# Reading a nanobody interface with a Spo0A domain protein

The target is a sporulation initiation factor Spo0A C-terminal domain-containing protein from Bacillota.

Target sequence: MRNFDEILAKIARDNGTTPEDVLHEMQVAIDNAYDHHDQEAQQLWDKMTFKGDRPTPEEFIFQVAMMLDEGNVILQ

Starting nanobody, numbered sequentially along its chain: EVQLVESGGGLVQPGRSLTLSCAASGFYFSILVIGWYRQAPGKQRELVAAILLDEPDVADSVKGRFTISRDNAKNSIYLQMNSLRPEDTALYYCAALTMSTLKIYWGQGTQVTVSS

Predicted structure:
């Protein structure tokens, strides 16, 4: 996997913003999805592991990447 | 809400190339994964290629022949399919997983048929 900081920088450039804003918005979106999800989304959350009560953006992206490598469970 | 519009499917001869397009409705940071699945008759749907944020990858079965790319100005992704084989015949779907809902959105699919 490429460096997470490089990914943030590219997204920031493409959206006309800063990497800090991208990171913040990612955490906001993740937190909202974690707090306000239905049973379909819960199936995906059940497959994730992270250190704290909820994932950081880097943990979240890593977990999604792992799920994609394991045969597309997320997108089915 | 994410909307996906596919185009580019058709009938092609073996060994030829085809480019599929998928236009996504723009959502700032809303699309976590976007990519292509295919389903041939009598087979399970399989991932062909995807972009996780800005990191492209392709399935082993098409590595070296298919390439996925993104044009952020047009909010579109493309699947370049080279050296097509009859076994690539399938209904190809654009799909996206959004960060904001962690739900999967599907396009209606575009048929690719590789035959003499």
């Amino acid at each position: 996997m490429r460096n997470f900081d490089e990914i943030l920088a590219k997204i920031a450039r493409d959206n006309g913003t800063t990497p800090e804003d991208v990171l913040h918005e990612m955490q906001v979106a993740i937190d909202n999805a974690y707090d306000h999800h239905d049973q379909e989304a819960q199936q995906l959350w059940d497959k994730m592991t992270f250190k704290g009560d909820r994932p950081t953006p880097e943990e979240f992206i890593f977990q999604v990447a792992m799920m994609l490598d394991e045969g597309n469970v997320i997108l089915q | 809400e994410v909307q996906l519009v596919e185009s580019g499917g058709g009938l092609v001869q073996p060994g030829r190339s085809l480019t599929l397009s998928c236009a996504a409705s723009g959502f700032y940071f809303s699309i976590l994964v976007i990519g292509w699945y295919r389903q041939a008759p009598g087979k399970q749907r399989e991932l062909v290629a995807a972009i996780l944020l800005d990191e492209p990858d392709v399935a082993d079965s098409v590595k070296g022949r298919f390439t996925i790319s993104r044009d952020n100005a047009k909010n579109s992704i493309y699947l370049q399919m080279n050296s097509l084989r009859p076994e690539d015949t399938a209904l190809y779907y654009c799909a996206a997983l959004t960060m904001s809902t962690l739900k999967i959105y599907w396009g209606q699919g575009t048929q690719v048929t590789v035959s003499s």

Every structure and binding effect here is computed rather than measured.

## The CDR2 and CDR3 loops

Problem: With glycine in place of the binder's Asp54, asparagine in place of Ser100 and tryptophan in place of Thr101, is binding tighter, looser or the same?

Solution: Looser, by prediction, so the starting design remains the current lead. Its Asp54, in CDR2, forms a salt bridge with target Lys10, while both CDR3 residues graze the helix around target Ala33. The mutant cannot be placed reliably, leaving the cause unknown.

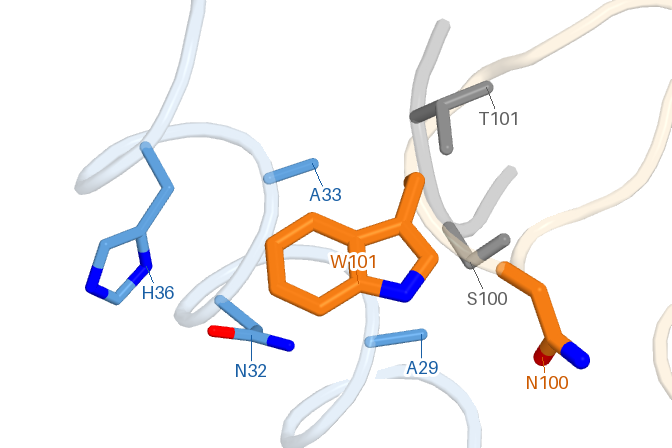
Tryptophan in place of Thr101 and asparagine in place of Ser100, with old side chains gray, new ones orange, and target Ala29, Asn32 and Ala33 blue. Only one of the repeated predictions is pictured each time, with dashes for its possible hydrogen bonds; some don't hold up in repeat predictions, and the text doesn't count them.

Problem: Do valine in place of Leu52 and tryptophan in place of Asp54 make the binder stickier?

Solution: No, it is predicted to be about equally sticky, and neither is kept. Leu52 rests against target Ile61, Val64, Ala65 and Leu68, whereas the shorter valine only brushes Leu68. Tryptophan gives up the salt bridge but reaches target Ile7, Ile11, Met26 and Ile61. The gains and losses may cancel.

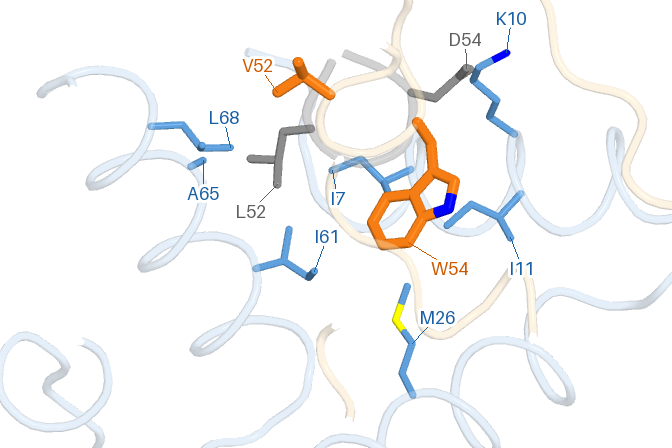
Tryptophan in place of Asp54 and valine in place of Leu52, with target Ile7, Ile11, Ile61 and Leu68.

Problem: Would arginine in place of CDR3's Met99 tighten or loosen the grip?

Solution: Loosen it greatly, the prediction says, so methionine stays. Met99 nestles against target Met26, Ala29 and Ile30. No dependable complex emerges for the mutant, plausibly because this nonpolar patch cannot accommodate a charge.

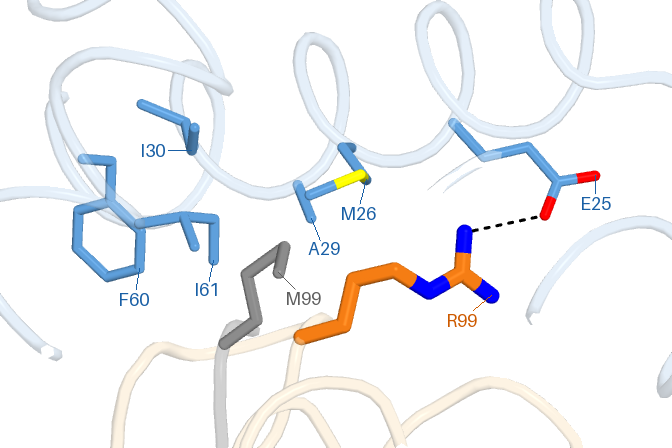
Arginine in place of Met99, with target Met26, Ala29 and Ile30.

Problem: What would you expect from isoleucine in place of CDR2's Glu55?

Solution: Expect roughly unchanged binding, so the current lead stands. Isoleucine keeps the contact with target Ile7 but loses the salt bridge to Arg2, suggesting that this charge pair is dispensable.

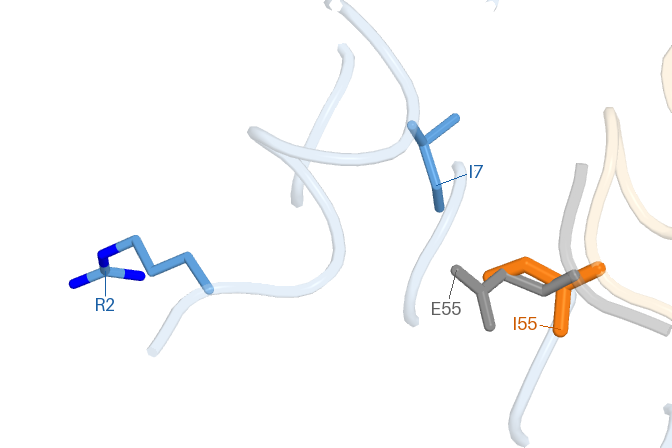
Isoleucine in place of Glu55, with target Arg2 and Ile7.

Problem: Can you tell whether valine in place of Asp54 and leucine in place of Ile104 improve the binder's affinity?

Solution: Yes, predicted affinity improves, and this mutant becomes the current lead. Valine loses the salt bridge but lies against target Lys10 and Ile11, and removes a negative charge near target Asp14. In CDR3, Leu104 only skims target Glu40 and Leu75, where isoleucine sat snugly against Leu75, and Ser100 gains a backbone hydrogen bond to target Ala33. A nonpolar residue may suit position 54, though the two substitutions cannot be separated.

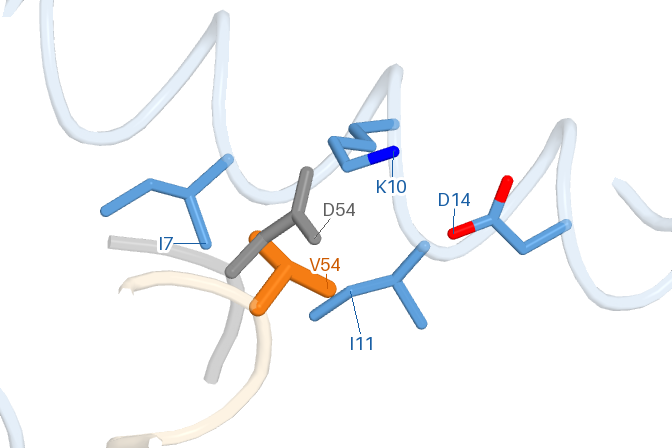
Valine in place of Asp54, with target Lys10, Ile11 and Asp14.

Problem: Does a mutant with aspartate in place of Val54 and lysine in place of Asp57 outperform the current lead?

Solution: No, it is predicted to underperform and is set aside. Asp54 forms salt bridges with target Arg2 and Lys10, and Lys57 turns a repulsion from target Asp69 into another bridge. However, valine's contact with target Ile11 disappears, as do the backbone hydrogen bonds from binder Ser100 to target Asn32 and Ala33. Salt bridges carry a cost in shed water and may not repay those losses.

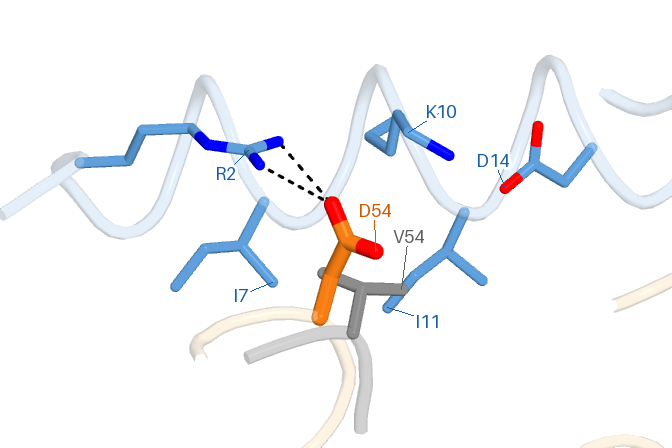
Aspartate in place of Val54, with target Arg2, Lys10 and Ile11.

## Around target Phe60 and Leu75

Problem: What is your verdict on isoleucine in place of CDR1's Leu32: tighter, looser or the same?

Solution: Looser in the model, so leucine stays. Both isomers touch target Phe60 and Val64, so the direct contacts do not explain the result. Farther away, binder Ser100 loses its hydrogen bond to target Asn32, perhaps reflecting a shifted fit.

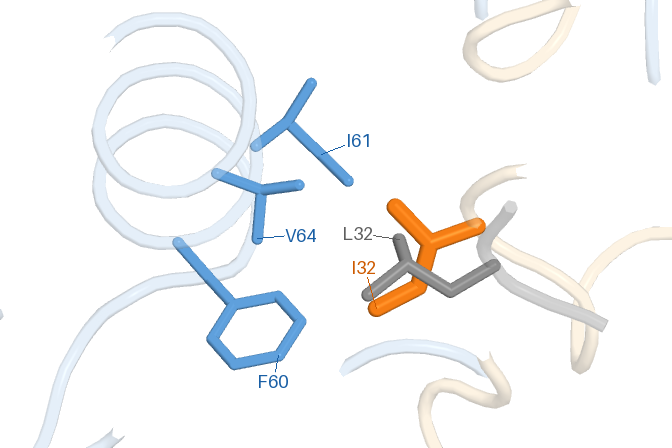
Isoleucine in place of Leu32, with target Phe60, Ile61 and Val64.

Problem: Does proline in place of CDR3's Leu102 make the binder stickier?

Solution: No, it is computed to be less sticky and is dropped. Leucine meets target Leu44, Trp45 and Phe60. Proline keeps the first two and adds Ala33 and Ala41, but misses Phe60. Binder Ser100 also loses its backbone hydrogen bonds, suggesting that the rigid ring reshapes the loop.

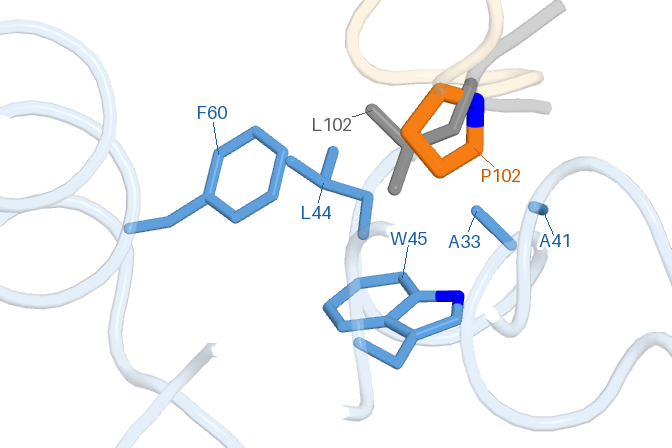
Proline in place of Leu102, with target Leu44, Trp45 and Phe60.

Problem: Would arginine in place of CDR3's Leu104 tighten or loosen the grip?

Solution: Tighten it, by prediction, and the current lead takes on arginine. Leucine hardly reaches target Glu40 and Leu75. Arginine forms a salt bridge with Glu40, lies along target Ile74 and Leu75, and donates hydrogen bonds to the backbone from Ile74 to Gln76. Its long stem and charged tip seem suited to this mix of nonpolar side chains and oxygen atoms.

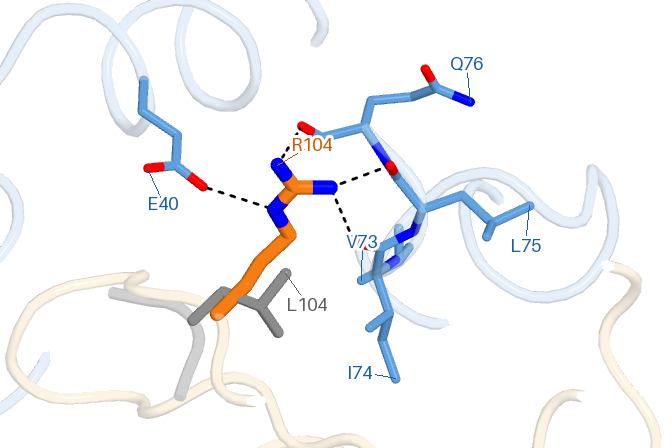
Arginine in place of Leu104, with target Glu40, Ile74, Leu75 and Gln76.

## The helices facing CDR1 and CDR2

Problem: What would you expect from a binder with methionine in place of Leu52, tyrosine in place of Glu55 and isoleucine in place of Ser100?

Solution: Expect much weaker binding, so none carries forward. In the current lead, Leu52 touches target Val64 and Ala65, Glu55 pairs with target Arg2, and Ser100 hydrogen-bonds to target Asn32 and Ala33. The mutant's placement is too uncertain to show which substitution does the damage.

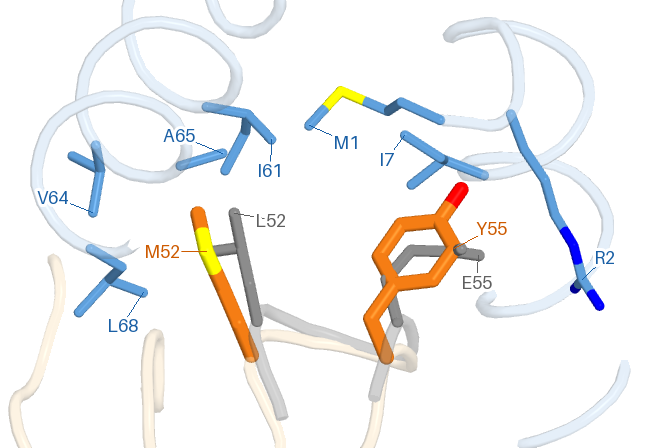
Methionine in place of Leu52 and tyrosine in place of Glu55, with target Arg2, Ile7, Val64 and Ala65.

Problem: Do phenylalanine in place of Leu32, tyrosine in place of Leu52 and valine in place of Leu53 improve the binder's affinity?

Solution: No, predicted affinity drops sharply, and the leucines stay. Together they cover a hydrophobic surface that includes target Ile11, Phe60, Ile61 and Val64. The rings might crowd it while valine leaves a gap, but there is no trustworthy structure to check.

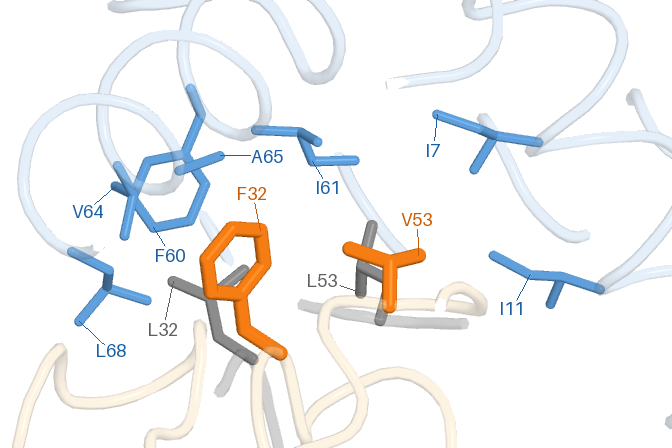
Phenylalanine in place of Leu32 and valine in place of Leu53, with target Ile11, Phe60, Ile61 and Val64.

Problem: Does the mutant with valine in place of CDR2's Ala50 outperform the current lead?

Solution: No, they are predicted to perform alike, and alanine is retained. Alanine touches target Leu68 while valine finds no consistent partner, so that contact probably contributes little.

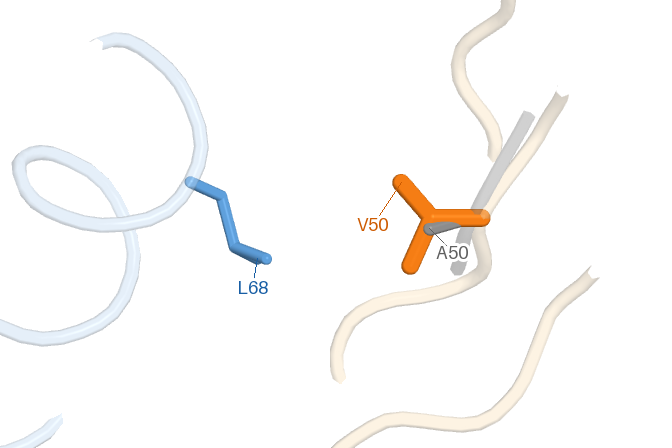
Valine in place of Ala50, with target Leu68.

Problem: Is binding tighter, looser or the same with leucine in place of CDR1's Phe29?

Solution: Tighter, as modelled, so leucine joins the current lead. Phenylalanine leans on target Ile11, Val22 and Glu25. Leucine keeps Glu25 and picks up target Met26, which binder Leu53 releases. The smaller, more flexible side chain may fit this helix more comfortably.

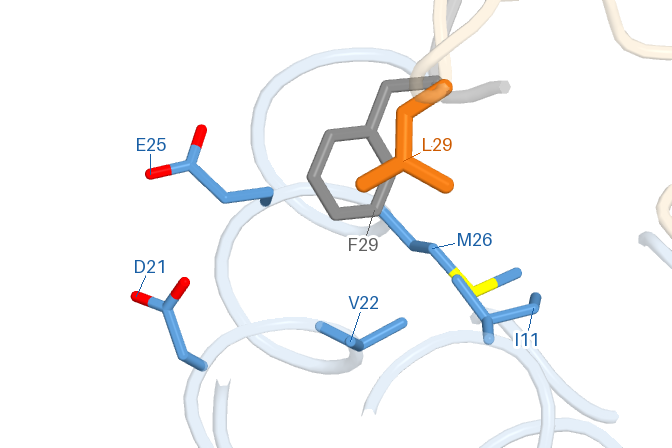
Leucine in place of Phe29, with target Ile11, Val22, Glu25 and Met26.

## Back to CDR2 and CDR3

Problem: Do threonine in place of Glu55, phenylalanine in place of Asp57 and histidine in place of Lys103 make the binder stickier?

Solution: Yes, it is predicted to be stickier, and all three enter the current lead. Phe57 removes a negative charge beside target Asp69 and spreads over Ala65, Leu68 and Asp69. Thr55 gives up the bridge to target Arg2 and only grazes Ile7. His103 trades a salt bridge with target Asp38 for a hydrogen bond and contact with Asp38 and Glu40. Replacing repulsion with packing plausibly helps, but no substitution can be credited alone.

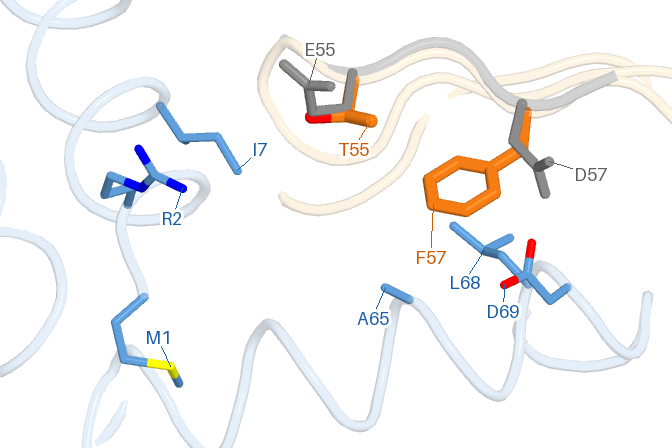
Phenylalanine in place of Asp57 and threonine in place of Glu55, with target Arg2, Ile7, Leu68 and Asp69.

Problem: Would methionine in place of Val54 and phenylalanine in place of Thr55 tighten or loosen the binder's grip?

Solution: Loosen it, according to the model, so neither is kept. Methionine still touches target Lys10 and Ile11 but exchanges Ile7 for Asp14, while phenylalanine settles against Ile7. The two larger side chains may fit this helix less well together.

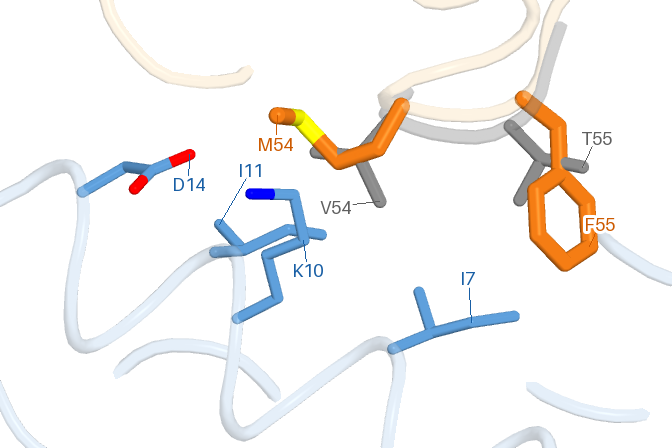
Methionine in place of Val54 and phenylalanine in place of Thr55, with target Ile7, Lys10, Ile11 and Asp14.

Problem: What would you expect from phenylalanine in place of CDR3's Leu97?

Solution: Expect far weaker binding, so leucine remains. The ring preserves contact with target Leu44 and adds Leu75. Yet binder Met99 loses target Ile30, and binder Ser100 loses its backbone hydrogen bonds. The extra bulk probably displaces the rest of the loop.

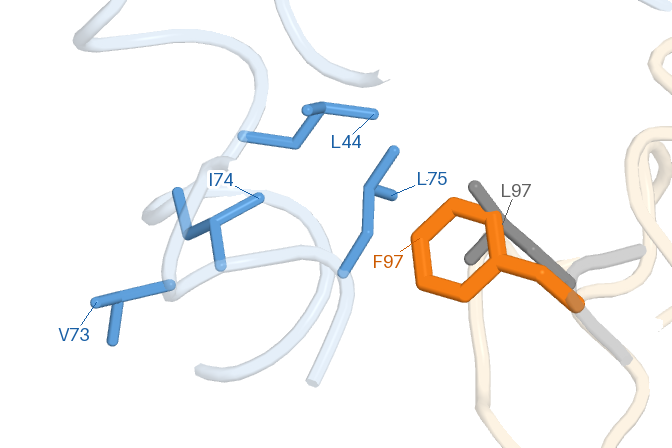
Phenylalanine in place of Leu97, with target Leu44, Ile74 and Leu75.

## What this target wants

The best design of the series carries Leu29, Val54, Thr55, Phe57, His103 and Arg104, and is predicted to bind far better than the start.

Its sequence: EVQLVESGGGLVQPGRSLTLSCAASGFYLSILVIGWYRQAPGKQRELVAAILLVTPFVADSVKGRFTISRDNAKNSIYLQMNSLRPEDTALYYCAALTMSTLHRYWGQGTQVTVSS

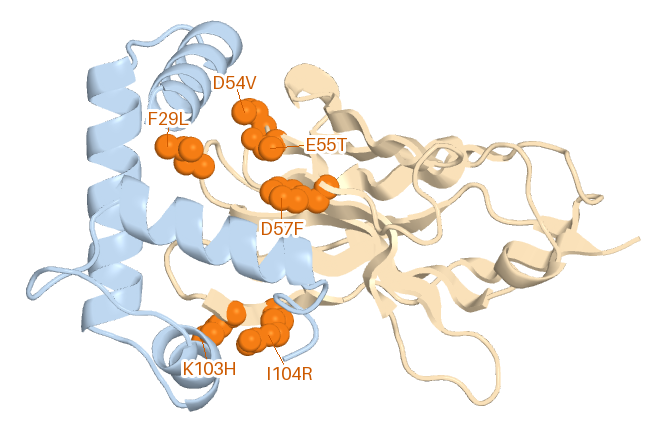
The whole final complex, with the target pale blue, the binder pale orange and side chains that differ from the start as orange spheres.

The predictions favor nonpolar, nonaromatic side chains across the target's helices: leucine at binder positions 29, 32, 97 and 102, and methionine at 99. Combined mutants also support leucine at 52 and 53 and a compact valine at 54.

Around that core, they favor arginine at 104, reaching target Glu40 and the backbone of the target's tail. Threonine at 55, phenylalanine at 57 and histidine at 103 are favored as a group, while the salt bridge to target Arg2 appears optional.

They disfavor arginine at 99, phenylalanine at 97, proline at 102 and even isoleucine at 32. Several mutants with weaker predicted binding gain contacts while losing backbone hydrogen bonds at binder Ser100, so added packing seems worthwhile mainly when CDR3 stays seated.